# Reading a minibinder interface against a bacterial DUF2190 protein

The target was a bacterial DUF2190 domain-containing protein, possibly represented here by a single domain. The binding site combined short stretches of strand with neighbouring loops, and offered hydrophobic side chains, arginines and exposed backbone.

Target sequence: MATLTRVAAASMDSSTGMFAPQVTGNLYAGEVLDVAAPCYIKASDGKVYMSNGTAANEAASFDGFTARACSSGEAVTLFGVGARFRYGTGLAVGNLFISATAGRLDDAATVGGTVAVARVINSTDIRVIRNG

The binder was an 80-residue miniprotein that met this site with two helices.

Starting binder sequence: SYPEALLRFEQQMYGEFKAIFLQAVRESDAERAAYAAAGRPQTEEEFNRMFSKRMDRVEADFQVYYARRYREFLEEMANS

Backbone model:
């Protein structure tokens, strides 16, 4: 198992991403968020945090992916099923799980990330396959 | 208002796409299970090819459907 390497220039495919369910409206980043990062909306403050599969708790949940990096306090839109990202290079096709590294994806289930949320579909791209 | 109506329309479209896409994911998983039960398990590459073909069709069909629904939305706004 391994956390996938995300290229610095990772981006969402806007031509297909426009159909992906969006969670928006009064959502703000509670911390710095990476580009193309799985995130959850924290119940205690209603803000967006990067998903973390280290433990089986709220942080391992998933509400959507960021389309771009966000500063803490910035307005955020999260993208759900069907979103496609240019994510890496040399990727092996297969299911992806919430990583024990916050905001990252693993090619095997983690303690908290037990259900696949995305899938590598070719050597560079991933596709979101679940909403939270 | 138009901005509020547009938001509701877009949220409806997101919900419809979510349902269709998730059903297609379930169909892909069921197909994989059927191959395995028949003693012909798919490799990851074979599954990915079928999965991607199915998802591409879902998106292409939805794009045509969305264009129609958007035209209908605009007509509704113009007539109200």
């Amino acid at each position: 198992m391994a956390t996938l390497t995300r290229v610095a220039a990772a981006s969402m495919d806007s031509s297909t991403g426009m159909f992906a369910p969006q969670v928006t409206g009064n959502l703000y980043a509670g911390e710095v968020l990476d580009v193309a990062a799985p995130c959850y909306i924290k119940a205690s403050d209603g803000k967006v945090y990067m998903s973390n599969g280290t433990a089986a708790n709220e942080a391992a949940s998933f509400d959507g992916f960021t389309a771009r990096a966000c500063s803490s306090g910035e307005a955020v839109t999260l993208f759900g099923v069907g979103a496609r990202f240019r994510y890496g290079t040399g990727l092996a096709v297969g299911n992806l799980f919430i990583s024990a590294t916050a905001g990252r994806l693993d090619d095997a289930a983690t303690v908290g990330g037990t259900v696949a949320v995305a899938r590598v579909i070719n050597s560079t791209d991933i596709r979101v396959i679940r909403n939270g | 208002s138009y901005p509020e109506a547009l938001l509701r329309f877009e949220q409806q479209m997101y919900g419809e796409f979510k349902a269709i896409f998730l059903q297609a994911v379930r169909e892909s998983d069921a197909e994989r299970a059927a191959y395995a039960a028949a003693g012909r398990p798919q490799t990851e590459e074979e599954f990915n090819r079928m999965f991607s073909k199915r998802m591409d069709r879902v998106e292409a069909d939805f794009q045509v459907y969305y264009a129609r629904r958007y035209r209908e939305f605009l007509e509704e706004m113009a007539n109200s």

Every structure and binding effect below was computed, and only experiments could confirm them. Each mutant was built from, and compared with, the best design so far, called the reference. Edits always refer to binder residues.

## 1. E44T

The binder was altered by E44T, and its predicted grip on the target loosened greatly. E44, on the second helix, had formed a salt bridge with target R119. Threonine is shorter and uncharged, so it could not replace that pairing. The mutant had no reliable docked structure, and the starting design remained the reference.

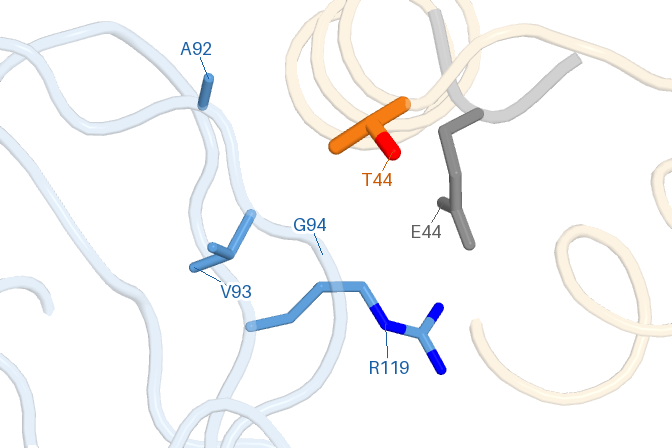
E44T near target V93, G94 and R119, with the old side chain gray, the new one orange and target residues blue. The close-ups each come from a single predicted structure, whose polar contacts are dashed; the text counts only contacts that most of the models share.

## 2. F47I

F47I was probably a neutral change for predicted binding. F47, about a turn along from E44, had rested against target R119, whereas the smaller isoleucine met target V93. Binder E44 lost its salt bridge to R119, but binder D29 formed one instead, which may have compensated. The edit was not kept.

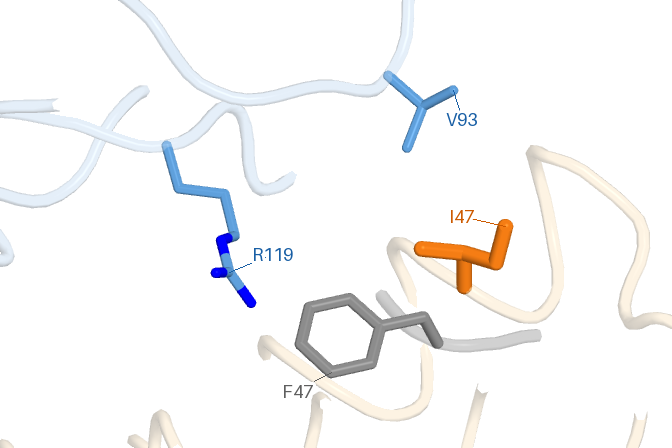
F47I with target V93 and R119.

## 3. E44N

With E44N, predicted affinity fell far below that of the reference. Asparagine can form hydrogen bonds, but it lacks the length and charge that glutamate had brought to target R119. No trustworthy binding mode emerged, suggesting that polarity alone was insufficient. The edit was discarded.

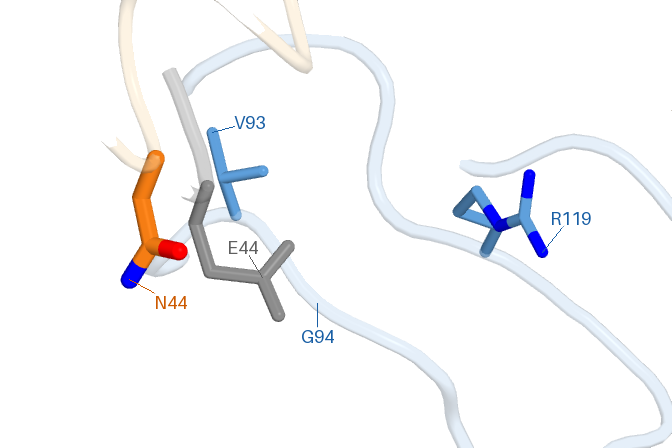
E44N beside target V93, G94 and R119.

## 4. E44L and F47W

Following E44L and F47W, the binder was expected to bind much less tightly. Both original residues had contacted target R119. Leucine removed the charge while tryptophan enlarged the ring, and the complex could not be modelled with confidence. Given the earlier results at position 44, E44L might have been enough to cause this, so little could be learned about tryptophan. Neither edit was kept.

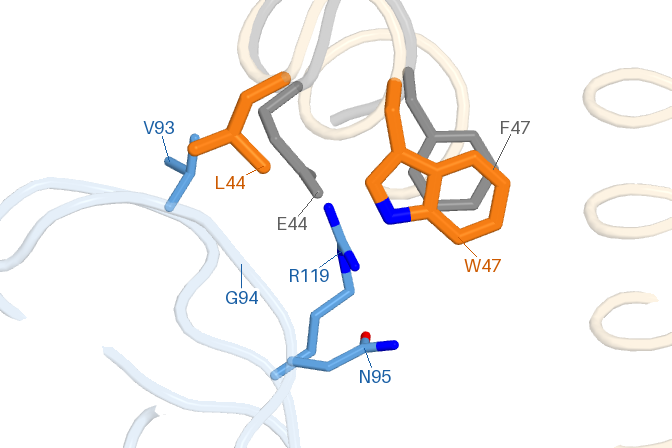
E44L and F47W laid onto the reference pose, near target V93, G94, N95 and R119.

## 5. K18E and L22I

The model estimated that K18E with L22I left binding about the same. On the first helix, K18 had touched target P21 and N131. Glutamate kept both contacts, reached target V81 and formed a hydrogen bond to N131. Isoleucine met V81 just as L22 had. A positive charge at position 18 therefore seemed dispensable, at least in this pairing. The reference stood.

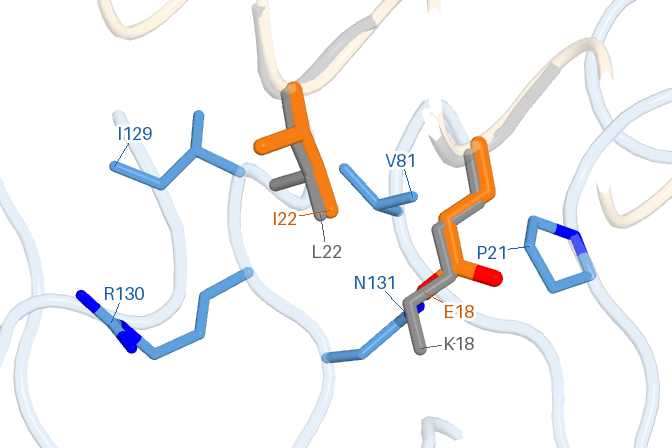
K18E and L22I among target P21, V81, I129, R130 and N131.

## 6. E44Q

In the computed complex, the E44Q mutant bound far less favorably than the reference. Glutamine nearly matches glutamate in size and shape, yet it too left the binder without a dependable placement. This was the cleanest sign that the negative charge facing target R119 mattered in the starting design. E44 stayed.

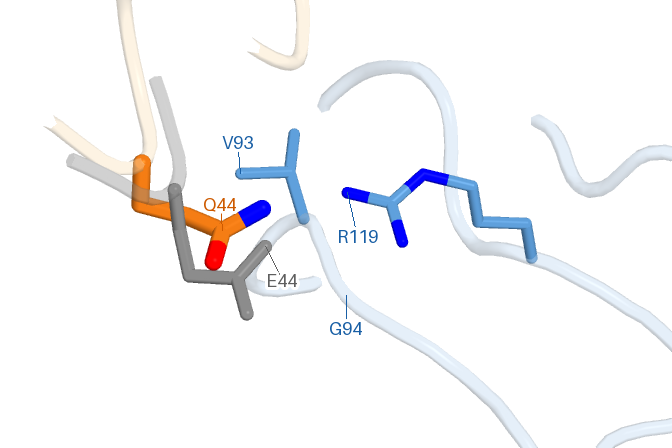
E44Q laid onto the reference pose, beside target V93, G94 and R119.

## 7. F21Y and E59K

The binder received F21Y and E59K, and its modelled hold on the target weakened sharply. F21, on the first helix, had lain against target V81, G82 and R127. E59, on the second, had touched target T16 and formed a salt bridge with R127. Tyrosine added a hydroxyl to a largely nonpolar contact, while lysine brought positive charge toward an arginine. Either could have been responsible, and no reliable pose was available to inspect. Both were dropped.

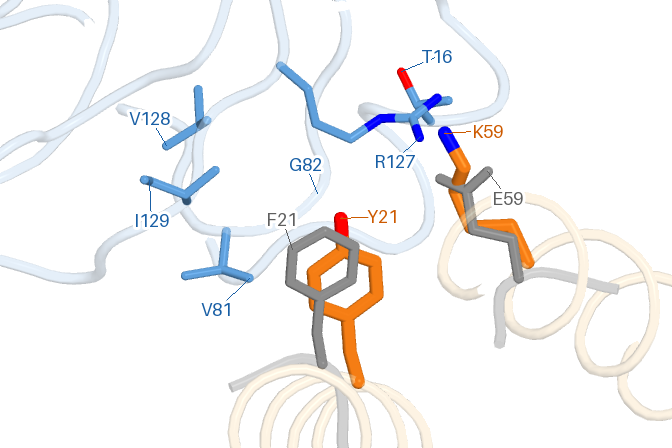
F21Y and E59K with target T16, V81, G82, R127 and I129.

## 8. M55S

M55S probably made a better binder, according to the prediction. M55, on the second helix, had only grazed target R127, while the smaller serine settled against it. Binder V25 gained contact with target I129, and binder D56 formed a salt bridge with target R84. At target R119, binder D29 replaced E44 as the partner, and the positive binder R32 was no longer close.

Removing bulk may have let the helices sit more comfortably, although binder Y14 lost its packing against target Q22. This mutant became the reference.

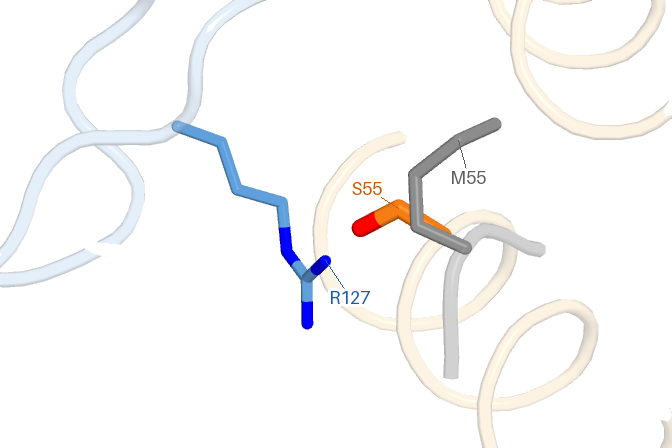
M55S next to target R127.

## 9. E59H

With E59H, predicted affinity improved over the reference. Glutamate had formed a salt bridge with target R127, whereas histidine only brushed target T16, F19 and R127. Binder Y14 gained contact with target V23. These changes did not readily explain the improvement, but they showed that this salt bridge was expendable. E59H was carried forward with M55S.

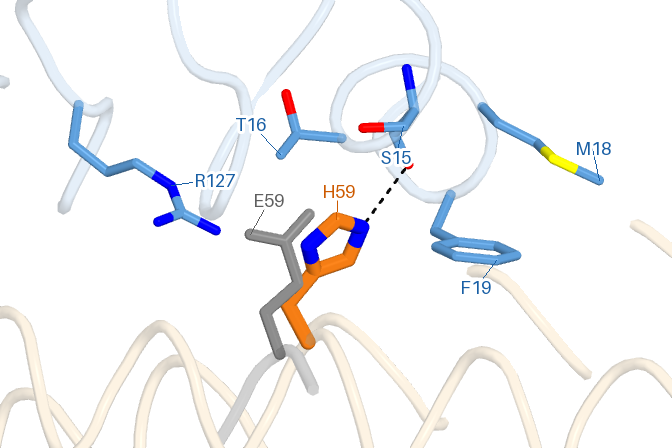
E59H near target T16, M18, F19 and R127.

## 10. Q63N

Following Q63N, the binder was expected to bind about as tightly as the reference. Q63, on the second helix, had leaned on target F19. The shorter asparagine touched target G17 and M18 and hydrogen-bonded to the F19 backbone, as binder H59 now did too. Such bonds replace bonds to water, which may be why they brought no clear gain. The edit was not retained.

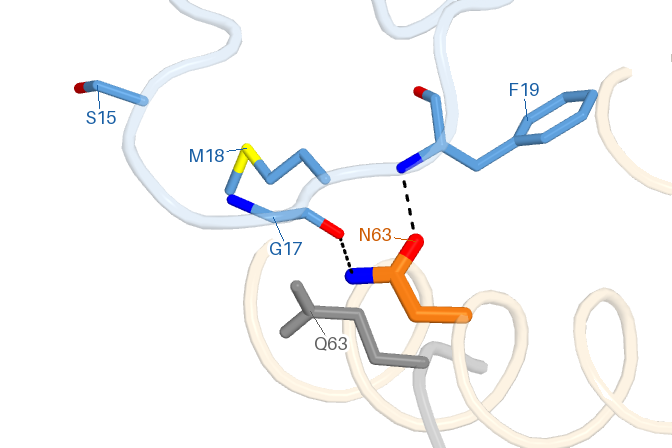
Q63N beside target G17, M18 and F19.

## 11. S52R

The model estimated that S52R greatly diminished binding. S52, on the second helix, had made only slight contact with target I121. Arginine lay against I121 and hydrogen-bonded to its backbone. However, binder N48 lost its own bond to that backbone and its contact with target V93, bonding to the backbone of target A92 instead. Binder Y14 also lost target V23. The long, charged side chain seemed to displace useful contacts, and it was rejected.

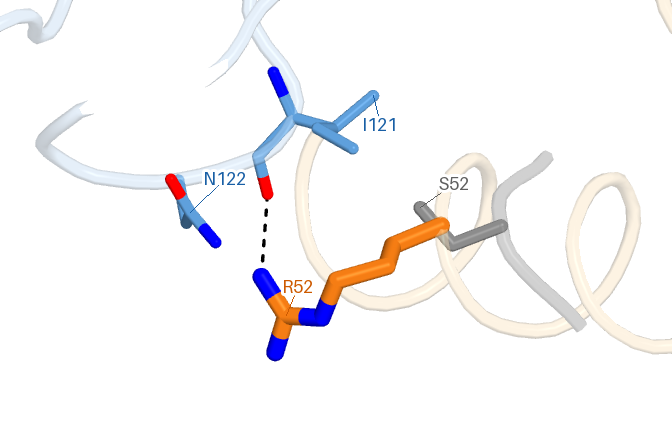
S52R with target I121 and N122.

## 12. K18V

In the modelled complex, the K18V mutant bound much less favorably than the reference. K18 had by then been touching target V81 and N131, with a hydrogen bond to the latter. Valine kept only V81. Binder N48 again let go of target V93 and the I121 backbone, despite finding other partners.

Since glutamate had been tolerated alongside L22I, position 18 seemed to need reach and a suitable polar tip more than a particular charge. K18 stayed.

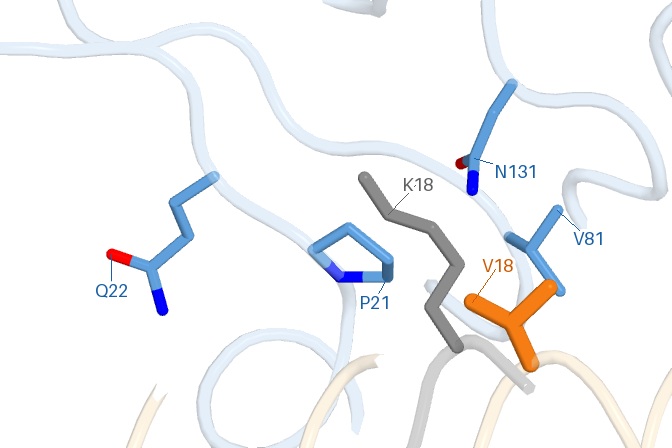
K18V among target P21, Q22, V81 and N131.

## 13. F21W and E44D

The binder was changed by F21W and E44D, and its predicted grip loosened greatly. Tryptophan kept the phenylalanine's contacts with target V81, G82 and R127, reached target I129 and hydrogen-bonded to the backbone of target V128. E44 had only skimmed target V93 and G94 in this reference, while aspartate pressed against V93.

The added contacts did not explain the loss. The larger ring or the shorter acid might have fitted poorly, but their effects could not be separated. Neither was kept.

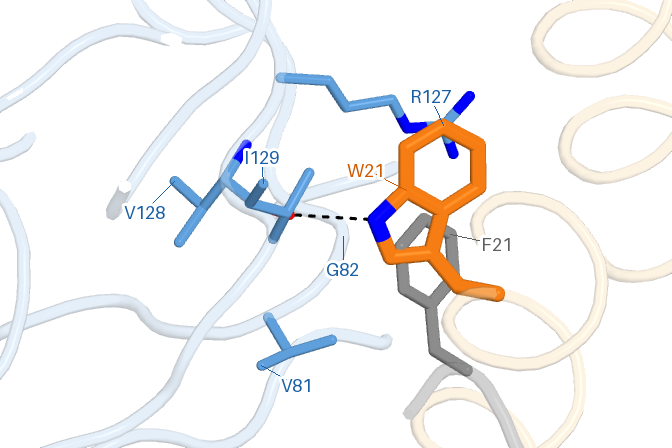
F21W with target V81, G82, R127, V128 and I129.

## 14. E10K and S52V

E10K with S52V probably gave a better binder in the prediction. E10, on the first helix, had no persistent target contact, and lysine only grazed target Q22 and T24. Valine turned the serine's glancing contact with target I121 into proper packing. Binder L7 also gained target G25, and binder L22 gained target R130.

A compact hydrophobic group plausibly suited I121 better than serine or arginine had, although neither edit was tested alone. Both entered the reference.

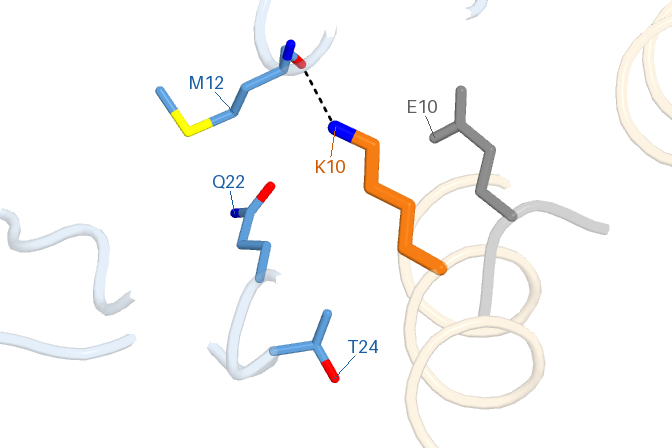
E10K near target M12, Q22 and T24.

## 15. Q11N and F47R

With Q11N and F47R, predicted affinity stayed about level with the reference. On the first helix, Q11 had brushed target T24 and G25, whereas asparagine met target V23. Arginine replaced the packing of F47 against target R119 with a nearby like charge. The binder shifted, and its D29 paired with R119, perhaps offsetting the repulsion. Binder Y14 traded target Q22 and G80 for F19. Neither edit was adopted.

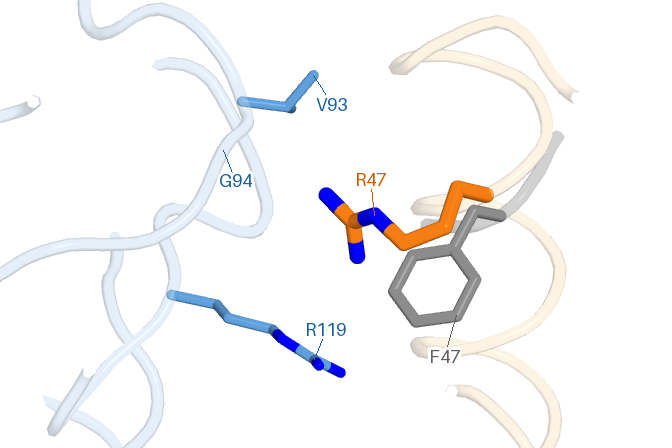
F47R beside target V93, G94 and R119.

## 16. H59Q

Following H59Q, the binder was expected to hold the target about as tightly as before. In this reference H59 hydrogen-bonded to target R127, and glutamine did the same, although binder Q63 lost its packing against target F19. A neutral polar side chain seemed sufficient here, with or without a ring. H59 remained.

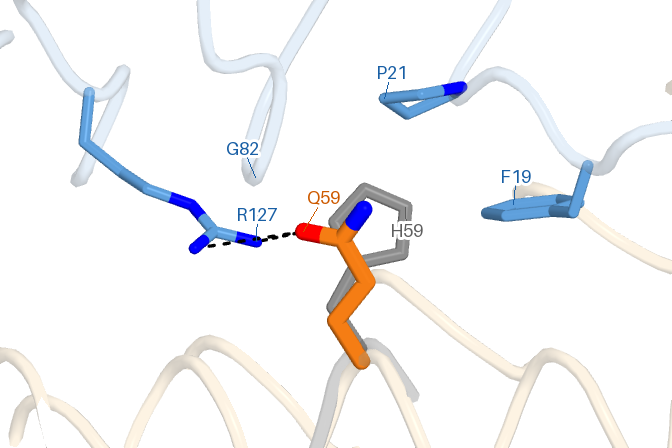
H59Q with target F19, P21, G82 and R127.

## 17. K18R and Y66R

The model estimated that K18R with Y66R diminished binding. Arginine at position 18 still touched target V81 but lost the hydrogen bond to target N131. Y66, late in the second helix, had covered target G17, M18 and F19, while its replacement met only F19. Binder L7 and Y14 also lost loop contacts. Either the missing bond or the missing aromatic face could have contributed, and both edits were dropped.

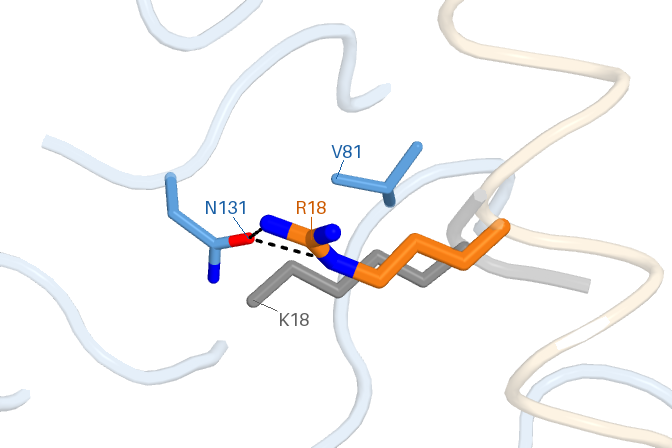
K18R next to target V81 and N131.

## 18. F47L

In the computed complex, the F47L mutant bound less favorably than the reference. Phenylalanine had lain against target R119, a pairing that suits an aromatic ring, but leucine found no lasting partner. Binder D29 switched from target R130 to R119, and binder L22 lost R130 as well.

Isoleucine had been tolerated in the starting design, where it reached target V93, so the problem may have been lost contact more than lost aromaticity. F47 stayed.

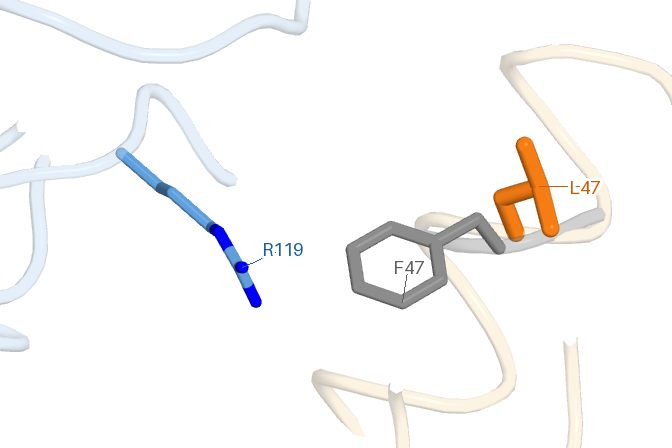
F47L beside target R119.

## 19. D56E

The binder was altered by D56E, and its predicted grip stayed much as it was. Both acids at this second-helix position formed salt bridges with target R84 and R127. Binder Q63 and Y70 gained contacts around target G17 and M18, while binder L7 lost target G25 and binder F51 lost R127. Either length seemed able to serve the two arginines, and D56 was retained.

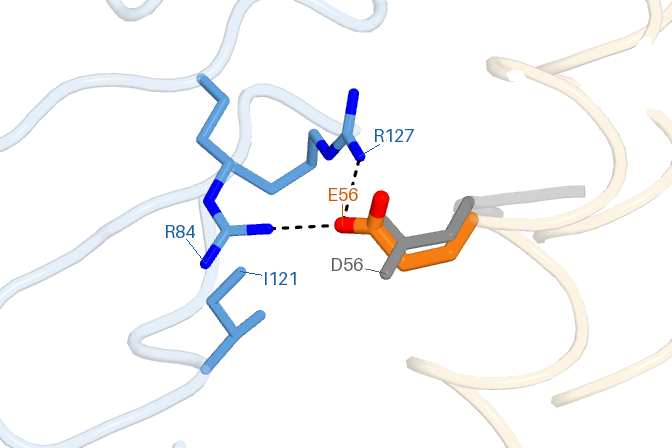
D56E with target R84, I121 and R127.

## The resulting design

The best design was mutant 14, which carried E10K, S52V, M55S and E59H. It was predicted to bind far better than the starting design, with a confidently modelled interface.

Final binder sequence: SYPEALLRFKQQMYGEFKAIFLQAVRESDAERAAYAAAGRPQTEEEFNRMFVKRSDRVHADFQVYYARRYREFLEEMANS

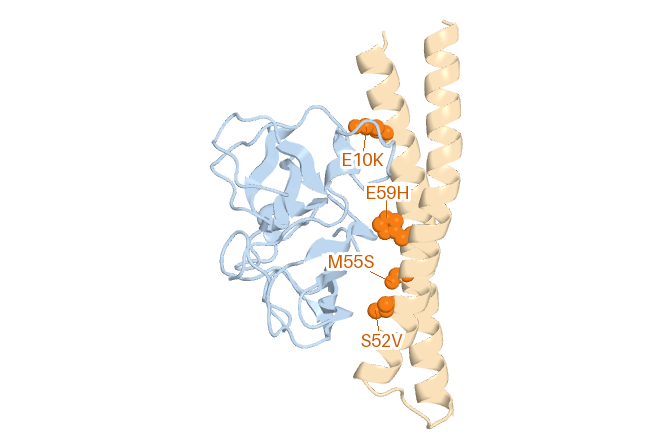
The whole final complex, with the target pale blue, the binder pale orange and side chains that differ from the start as orange spheres.

## What this target wanted from a binder

The predictions favored acids facing the target's arginines. In the final model, binder E44 paired with R119, D56 with R84 and R127, and D29 with R130. Every uncharged replacement of E44 in the starting design fared very poorly, although D29 could take over R119 in some models. Position 59, also near R127, did better with histidine than glutamate, and glutamine served about as well as histidine.

Aromatic side chains supplied much of the modelled packing. Binder Y14, F17 and F21 covered the surface around target P21, V81 and G82. Binder F62 and Y66 met target F19, while F47 and F51 lay against target R119. Several of these positions were never varied, so their importance rested on contacts alone.

The predictions also favored a small residue at binder position 55, valine at 52 (tested with K10), a polar side chain at 18 that reached target N131, and an undisturbed N48 beside target I121. They argued against an uncharged residue at 44, arginine at 52, valine at 18 and leucine at 47, with less certain warnings about enlarging F21 or replacing Y66. Extra contacts at an edited residue were a poor guide unless the rest of the interface held as well.